# Sequence changes in a minibinder against TusD

The target is the sulfurtransferase complex subunit TusD from unclassified Gammaproteobacteria.

Target sequence: MKISVVVQGSPYSQCCASALAYTEAALESGHEISRVFFHQDGVLVANHFSSPPQDEPDIGKMWSELAEKHELELVVCITSASRRGILDEAESNRNDSKSYNLAANFIVGGLGLLMDAVLESDRAITFGG

Starting binder sequence: GIEITEIIVSSEKELRSVVSALIKLAVYLARKKGDKVKITKEYNPKIGSVKFTISPNYAVGYRKNKVFFISQDN

Predicted structure:
Amino acid sequence: MKISVVVQGSPYSQCCASALAYTEAALESGHEISRVFFHQDGVLVANHFSSPPQDEPDIGKMWSELAEKHELELVVCITSASRRGILDEAESNRNDSKSYNLAANFIVGGLGLLMDAVLESDRAITFGG
Amino acid sequence: GIEITEIIVSSEKELRSVVSALIKLAVYLARKKGDKVKITKEYNPKIGSVKFTISPNYAVGYRKNKVFFISQDN
């Protein structure tokens, strides 16, 4: 089965952790993940400057590692990301910023990338907000 | 947030009708929101799908007997 995943809750929320657990379990069960799309506060998972307390899981790092292991496409919504100060190099240049903070294994994308994923998937599942 | 609406159609006539209606709705909603409306149509021959991107906030697509409407709030 091919599945698209949408994550709307922050890396500090149960819904983001649940989405991570679901995505890992689906991949281990032999399902495919088309894309994981992060919207609203979910885009905060891709801030590579984030540093959680040592006694807490680093959810962003766990997403990046899962993506590396499975060649998973992790997409942050361009509008949600920009509103929350998550920039890739292209958006940094467009804003005349001197730096960018998008973590490795994440890309910035629009609704067209989500539609592409949904069209090729058997199911789409949305985690929280 | 993001809303994904799926409509299952039973004929090619119904497909054309639903897609046409959703594109009109997407254009109306995009204009009401103040979006720049630029409709692009893309056919993906690998999976036999058609995607219409109407604005940054609205898209319509279909594959086989499934029609999708995706919208987002900012």

All structures and binding outcomes described here are computed predictions, not measurements.

(1) S49N/Y62D/I70E alters three strands of the starting binder, the first template. Ile70 lies against target Leu111, Leu114, Met115 and Val118, while Ser49 contacts target Leu119 and Tyr62 grazes it. In predicted binding, the template has a large advantage and is kept. The variant cannot be placed reliably, probably because Glu70 brings a charge into a hydrophobic patch, although the other changes may contribute.

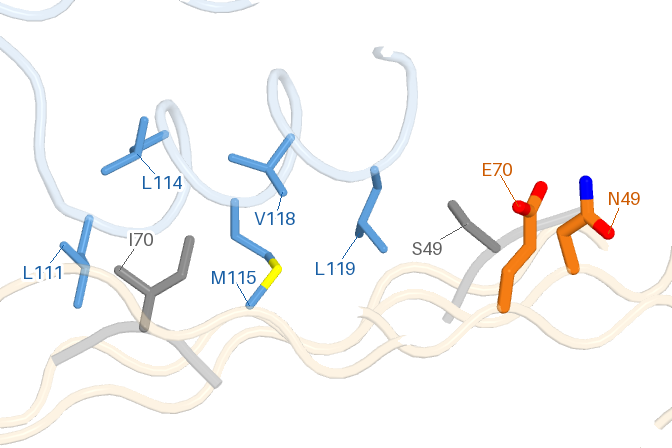
I70E and S49N overlaid on the template's pose, with old side chains gray, new ones orange, and target Leu111, Leu114, Met115, Val118 and Leu119 blue. Throughout, dashed lines are the polar contacts of just the one model drawn; a bond that most other predictions lack is treated as absent in the text.

(2) K51R/F68Y/I70V replaces Ile70 together with Lys51, which forms a salt bridge with target Asp116, and Phe68, which covers target Met115, Val118 and Leu119. The modelled variant looks like a worse binder than the template and is dropped. Arg51 and Tyr68 preserve their predecessors' contacts, but the shorter Val70 no longer reaches target Leu114 or Val118, the likeliest cost.

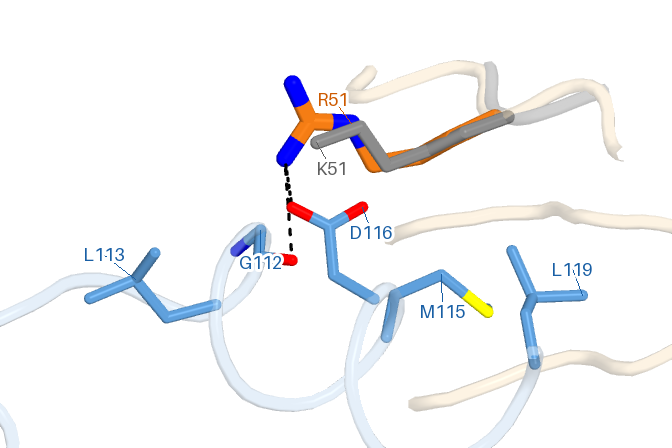
K51R beside target Gly112, Met115 and Asp116.

(3) P56N/Y58D/F68K changes Phe68 along with Pro56 and Tyr58, which both brush target Leu111. Afterwards, the binder is predicted to hold the target far more loosely than the template does, so the template stays. No dependable binding arrangement emerges. Charged Lys68 is plausibly a poor substitute for an aromatic ring on the nonpolar face of the target helix.

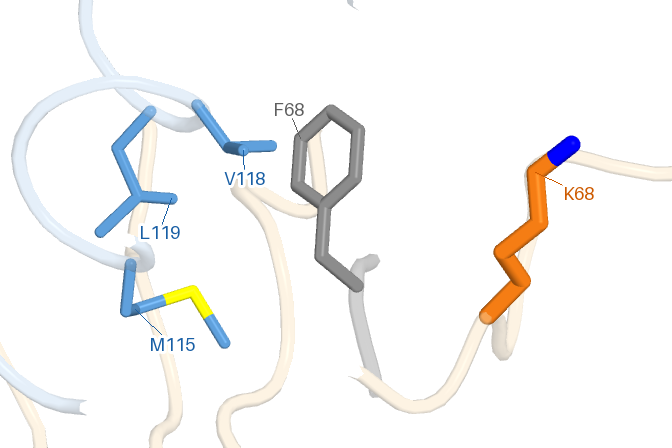
F68K overlaid on the template's pose, near target Met115, Val118 and Leu119.

(4) P56L/Y62I changes two peripheral residues that only graze target Leu111 and Leu119, respectively. Predicted binding is roughly a tie, and the template is retained. Leu56 reaches target Thr79, Ile62 remains marginal, and binder Ala59 loses its contact with target Met115. These small shifts may offset each other.

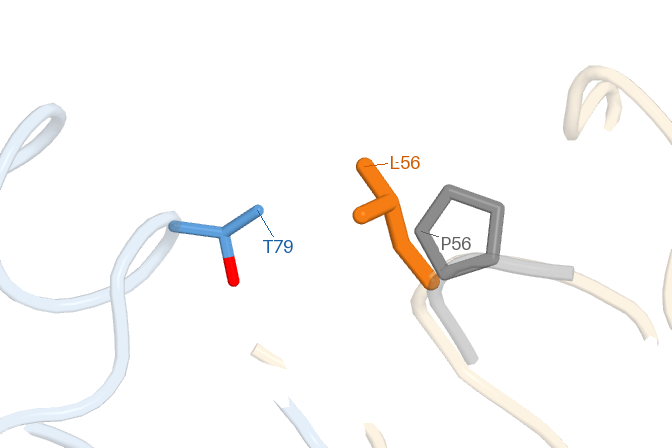
P56L beside target Thr79.

(5) I2F/K51L/R63S replaces the salt-bridging Lys51 and two other interface residues. Ile2 nestles against target Phe37, His39 and Leu114, and Arg63 hydrogen-bonds to the backbone of target Leu119. In the prediction, this variant looks like a far worse binder and is discarded. It has no reliable docked position. Phe2 may crowd its site while Leu51 and Ser63 give up polar links, but these effects cannot be separated.

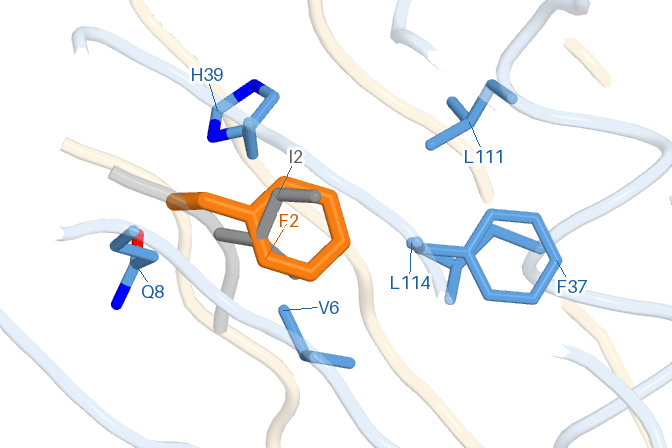
I2F among target Val6, Gln8, Phe37, His39 and Leu114.

(6) K51T/Y62W/Q72L changes Lys51, the peripheral Tyr62 and Gln72, which hydrogen-bonds to target His39 and touches target Leu111. The binder is expected to hold on more loosely than the template, which remains in place. Leu72 keeps the packing without the hydrogen bond, Trp62 stays marginal, and Thr51 contacts only target Met115. Losing the salt bridge to target Asp116 is a plausible cause.

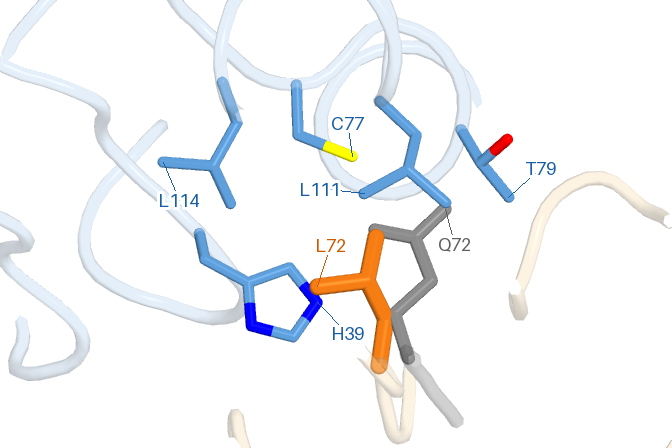
Q72L near target His39, Cys77 and Leu111.

(7) R63L/F68T/S71V replaces Arg63 and Phe68, which both meet target Leu119, and Ser71, which has no steady partner. The computed binding advantage goes to the template, which is kept. Leu63 cannot supply the hydrogen bond to the target backbone, and Thr68 retains only target Met115. Reduced coverage of target Val118 and Leu119 probably explains the decline.

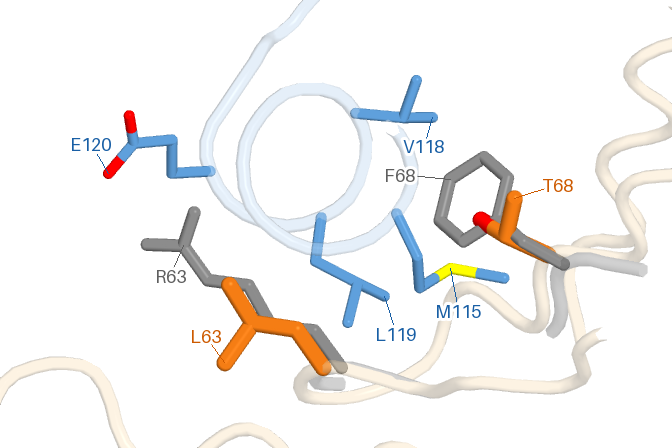
F68T and R63L near target Met115, Val118, Leu119 and Glu120.

(8) T53V/Q72M changes Thr53, which lacks a consistent contact, and Gln72, which adjoins target His39 and Leu111. The modelled variant looks like a better binder and becomes the template. Met72 rests on both residues without the hydrogen bond, and Val53 skims target Gly112. Flexible, nonpolar methionine may fit this largely hydrophobic site better than glutamine, though neither change is tested alone.

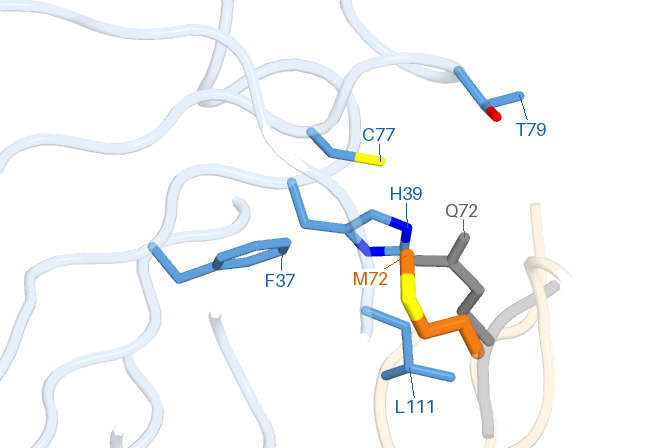
Q72M among target Phe37, His39, Cys77 and Leu111.

(9) G48K/S49A/F68Y involves Gly48, with no steady contact, Ser49 on target Leu119, and Phe68 on target Met115, Val118 and Leu119. After these changes, the binder is predicted to grip the target more tightly than the template does, and all three are carried forward. Their contact partners are unchanged and do not explain the gain.

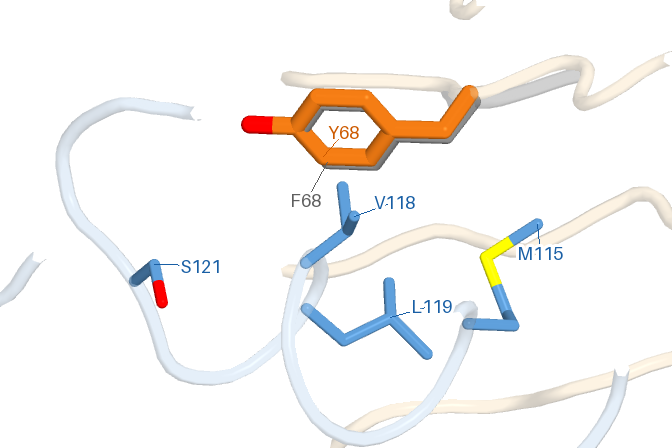
F68Y beside target Met115, Val118, Leu119 and Ser121.

(10) S55D/A59G/R63L alters Ser55, which grazes target Leu111, Ala59, which now rests on that leucine, and Arg63, bonded to the backbone of target Leu119. Predicted binding strongly favors the template, which stays. Asp55 makes no steady contact, Gly59 and Leu63 hardly reach the target, and binder Lys51, Tyr68 and Ile70 each lose some packing. Removing supporting side chains may unsettle the sheet's fit against the target helix.

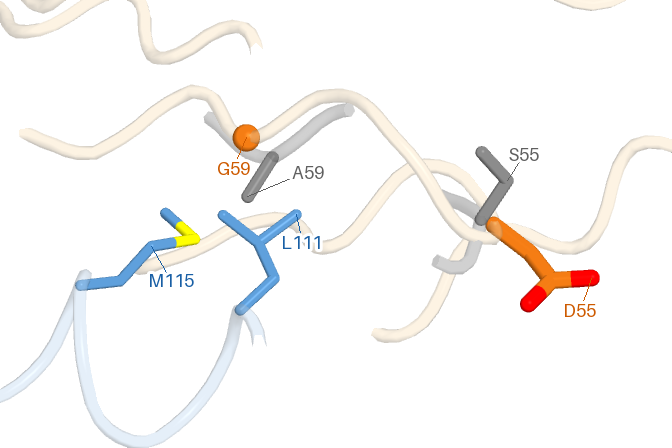
A59G and S55D near target Leu111 and Met115.

(11) I47Q/N57H/Y68A replaces Ile47, lying on target Leu119 and Glu120, Asn57, brushing target Leu111, and the helix-covering Tyr68. The variant looks like a worse binder in the prediction and is not adopted. Ala68 loses target Val118 and Leu119. Gln47 gains a hydrogen bond to target Glu120, and binder Lys66 bonds to the target backbone, but these apparently cannot make up for the lost nonpolar packing.

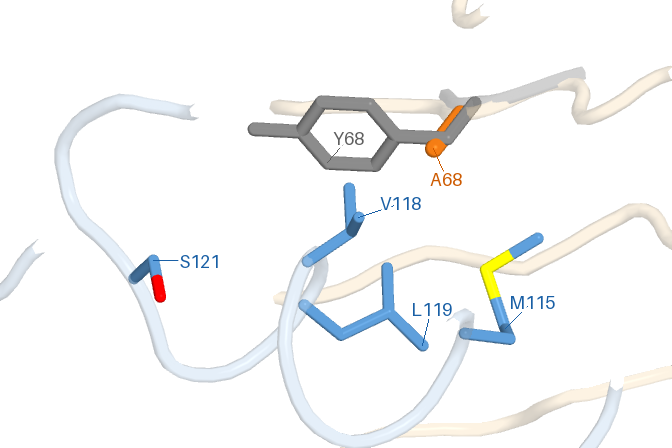
Y68A beside target Met115, Val118 and Leu119.

(12) N57S/A59E/Y68F changes Asn57 and Ala59, both near target Leu111, and restores phenylalanine over target Met115, Val118 and Leu119. The computed hold on the target is far looser than the template's, and the changes are discarded. No trustworthy bound position is found. Because earlier templates accommodate Phe68, suspicion falls mainly on the charge of Glu59 beside a hydrophobic surface.

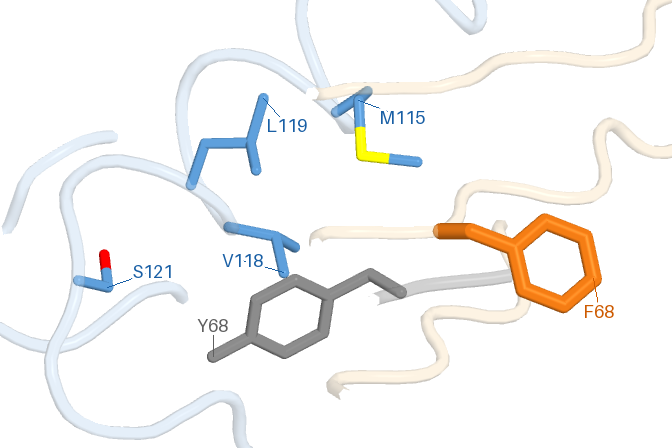
Y68F overlaid on the template's pose, near target Met115, Val118 and Leu119.

(13) I2Q/M72N replaces two residues that both contact target Phe37 and His39 in the current template. For predicted binding, the advantage lies heavily with the template, which is retained. Gln2 keeps a backbone hydrogen bond to target Gln8 but loses target Val6 and Phe37, while Asn72 makes only glancing contacts. Polar amides seem poorly suited to filling this site.

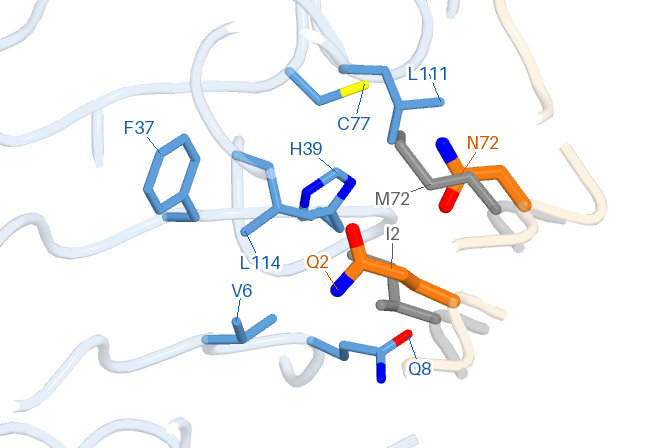
I2Q and M72N among target Val6, Gln8, Phe37, His39 and Leu111.

(14) I4M/I47A/G61A changes Ile4 on target Val118, Ile47 on target Leu119 and Glu120, and Gly61, which skims target Met115 and Leu119. The modelled variant looks like a much worse binder and is dropped. Met4 adds target Ala124 and Ala61 packs more closely, yet binder Arg63, Tyr68 and Met72 lose packing, and Ala47 leaves target Glu120. Added bulk may displace established contacts, so new contacts need not mean a better fit.

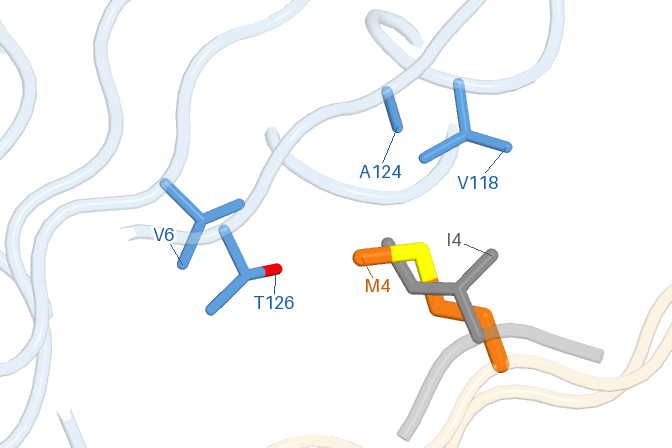
I4M near target Val6, Val118, Ala124 and Thr126.

(15) S10K/K36P/N74D alters three loop residues, of which only Asn74 steadily engages the target, hydrogen-bonding to its His39 and touching its Thr79. The binder is predicted to hold on more tightly, and this variant becomes the template. Asp74 forms salt bridges with target Arg83 and Arg84, hydrogen-bonds to target Ser80 and contacts target Gln40. Charge pairing is the likely benefit, although Lys10 and Pro36, still without steady contacts, could act indirectly.

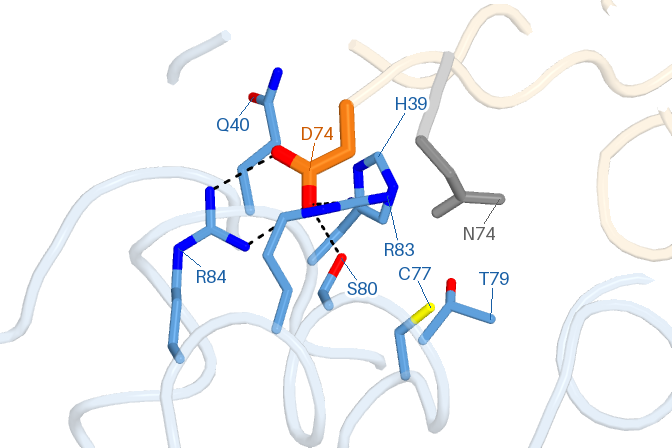
N74D near target His39, Gln40, Ser80, Arg83 and Arg84.

(16) K51Q/A59I replaces Lys51, now bonded to both target Asp116 and the backbone of target Gly112, and Ala59 on target Leu111. The predicted binding advantage is with the template, which is kept. Ile59 adds contact with target Met115, but Gln51 loses Gly112 and offers Asp116 only a hydrogen bond. As in variant 6, the missing charge may be responsible, though crowding by Ile59 is also possible.

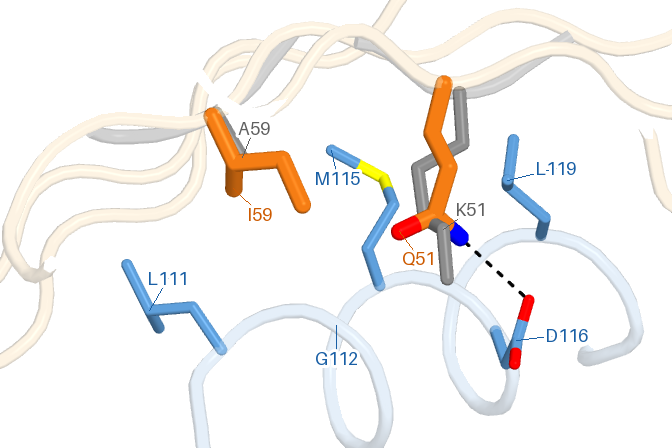
K51Q and A59I beside target Leu111, Gly112, Met115 and Asp116.

The best design overall is variant 15, which combines T53V/Q72M, G48K/S49A/F68Y and S10K/K36P/N74D. It is predicted to bind far better than the starting design, with a confidently modelled interface.

Final binder sequence: GIEITEIIVKSEKELRSVVSALIKLAVYLARKKGDPVKITKEYNPKIKAVKFVISPNYAVGYRKNKVYFISMDD

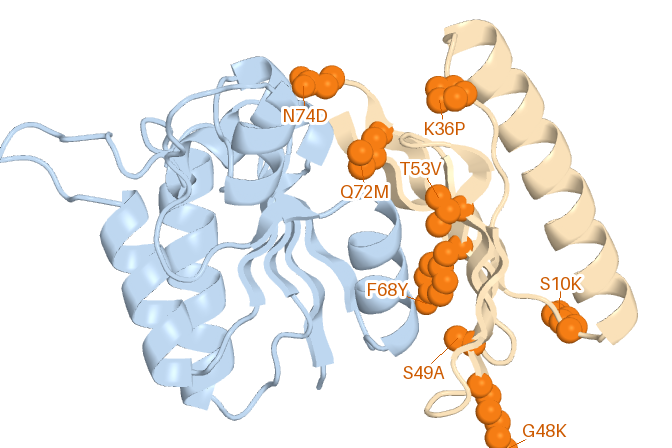
The final complex, with the target pale blue, the binder pale orange and side chains that differ from the start as orange spheres.

The predictions favor a binder sheet that presents nonpolar side chains to target Leu111, Leu114, Met115, Val118 and Leu119. Binder Ile70 and an aromatic ring at position 68 carry this patch, supported by Ile4, Ile47, Ala49 and Ala59, while Ile2 and Met72 cover the adjoining site at target Phe37 and His39. Around the rim, the favored binder residues are a positive side chain at 51 for target Asp116, Arg63 for the backbone of target Leu119, and Asp74 for target Arg83 and Arg84. Although the changes are only tested in groups, the predictions argue against charges at binder positions 59, 68 and 70, smaller side chains at 63, 68 and 70, polar amides at both 2 and 72, and a neutral residue at 51.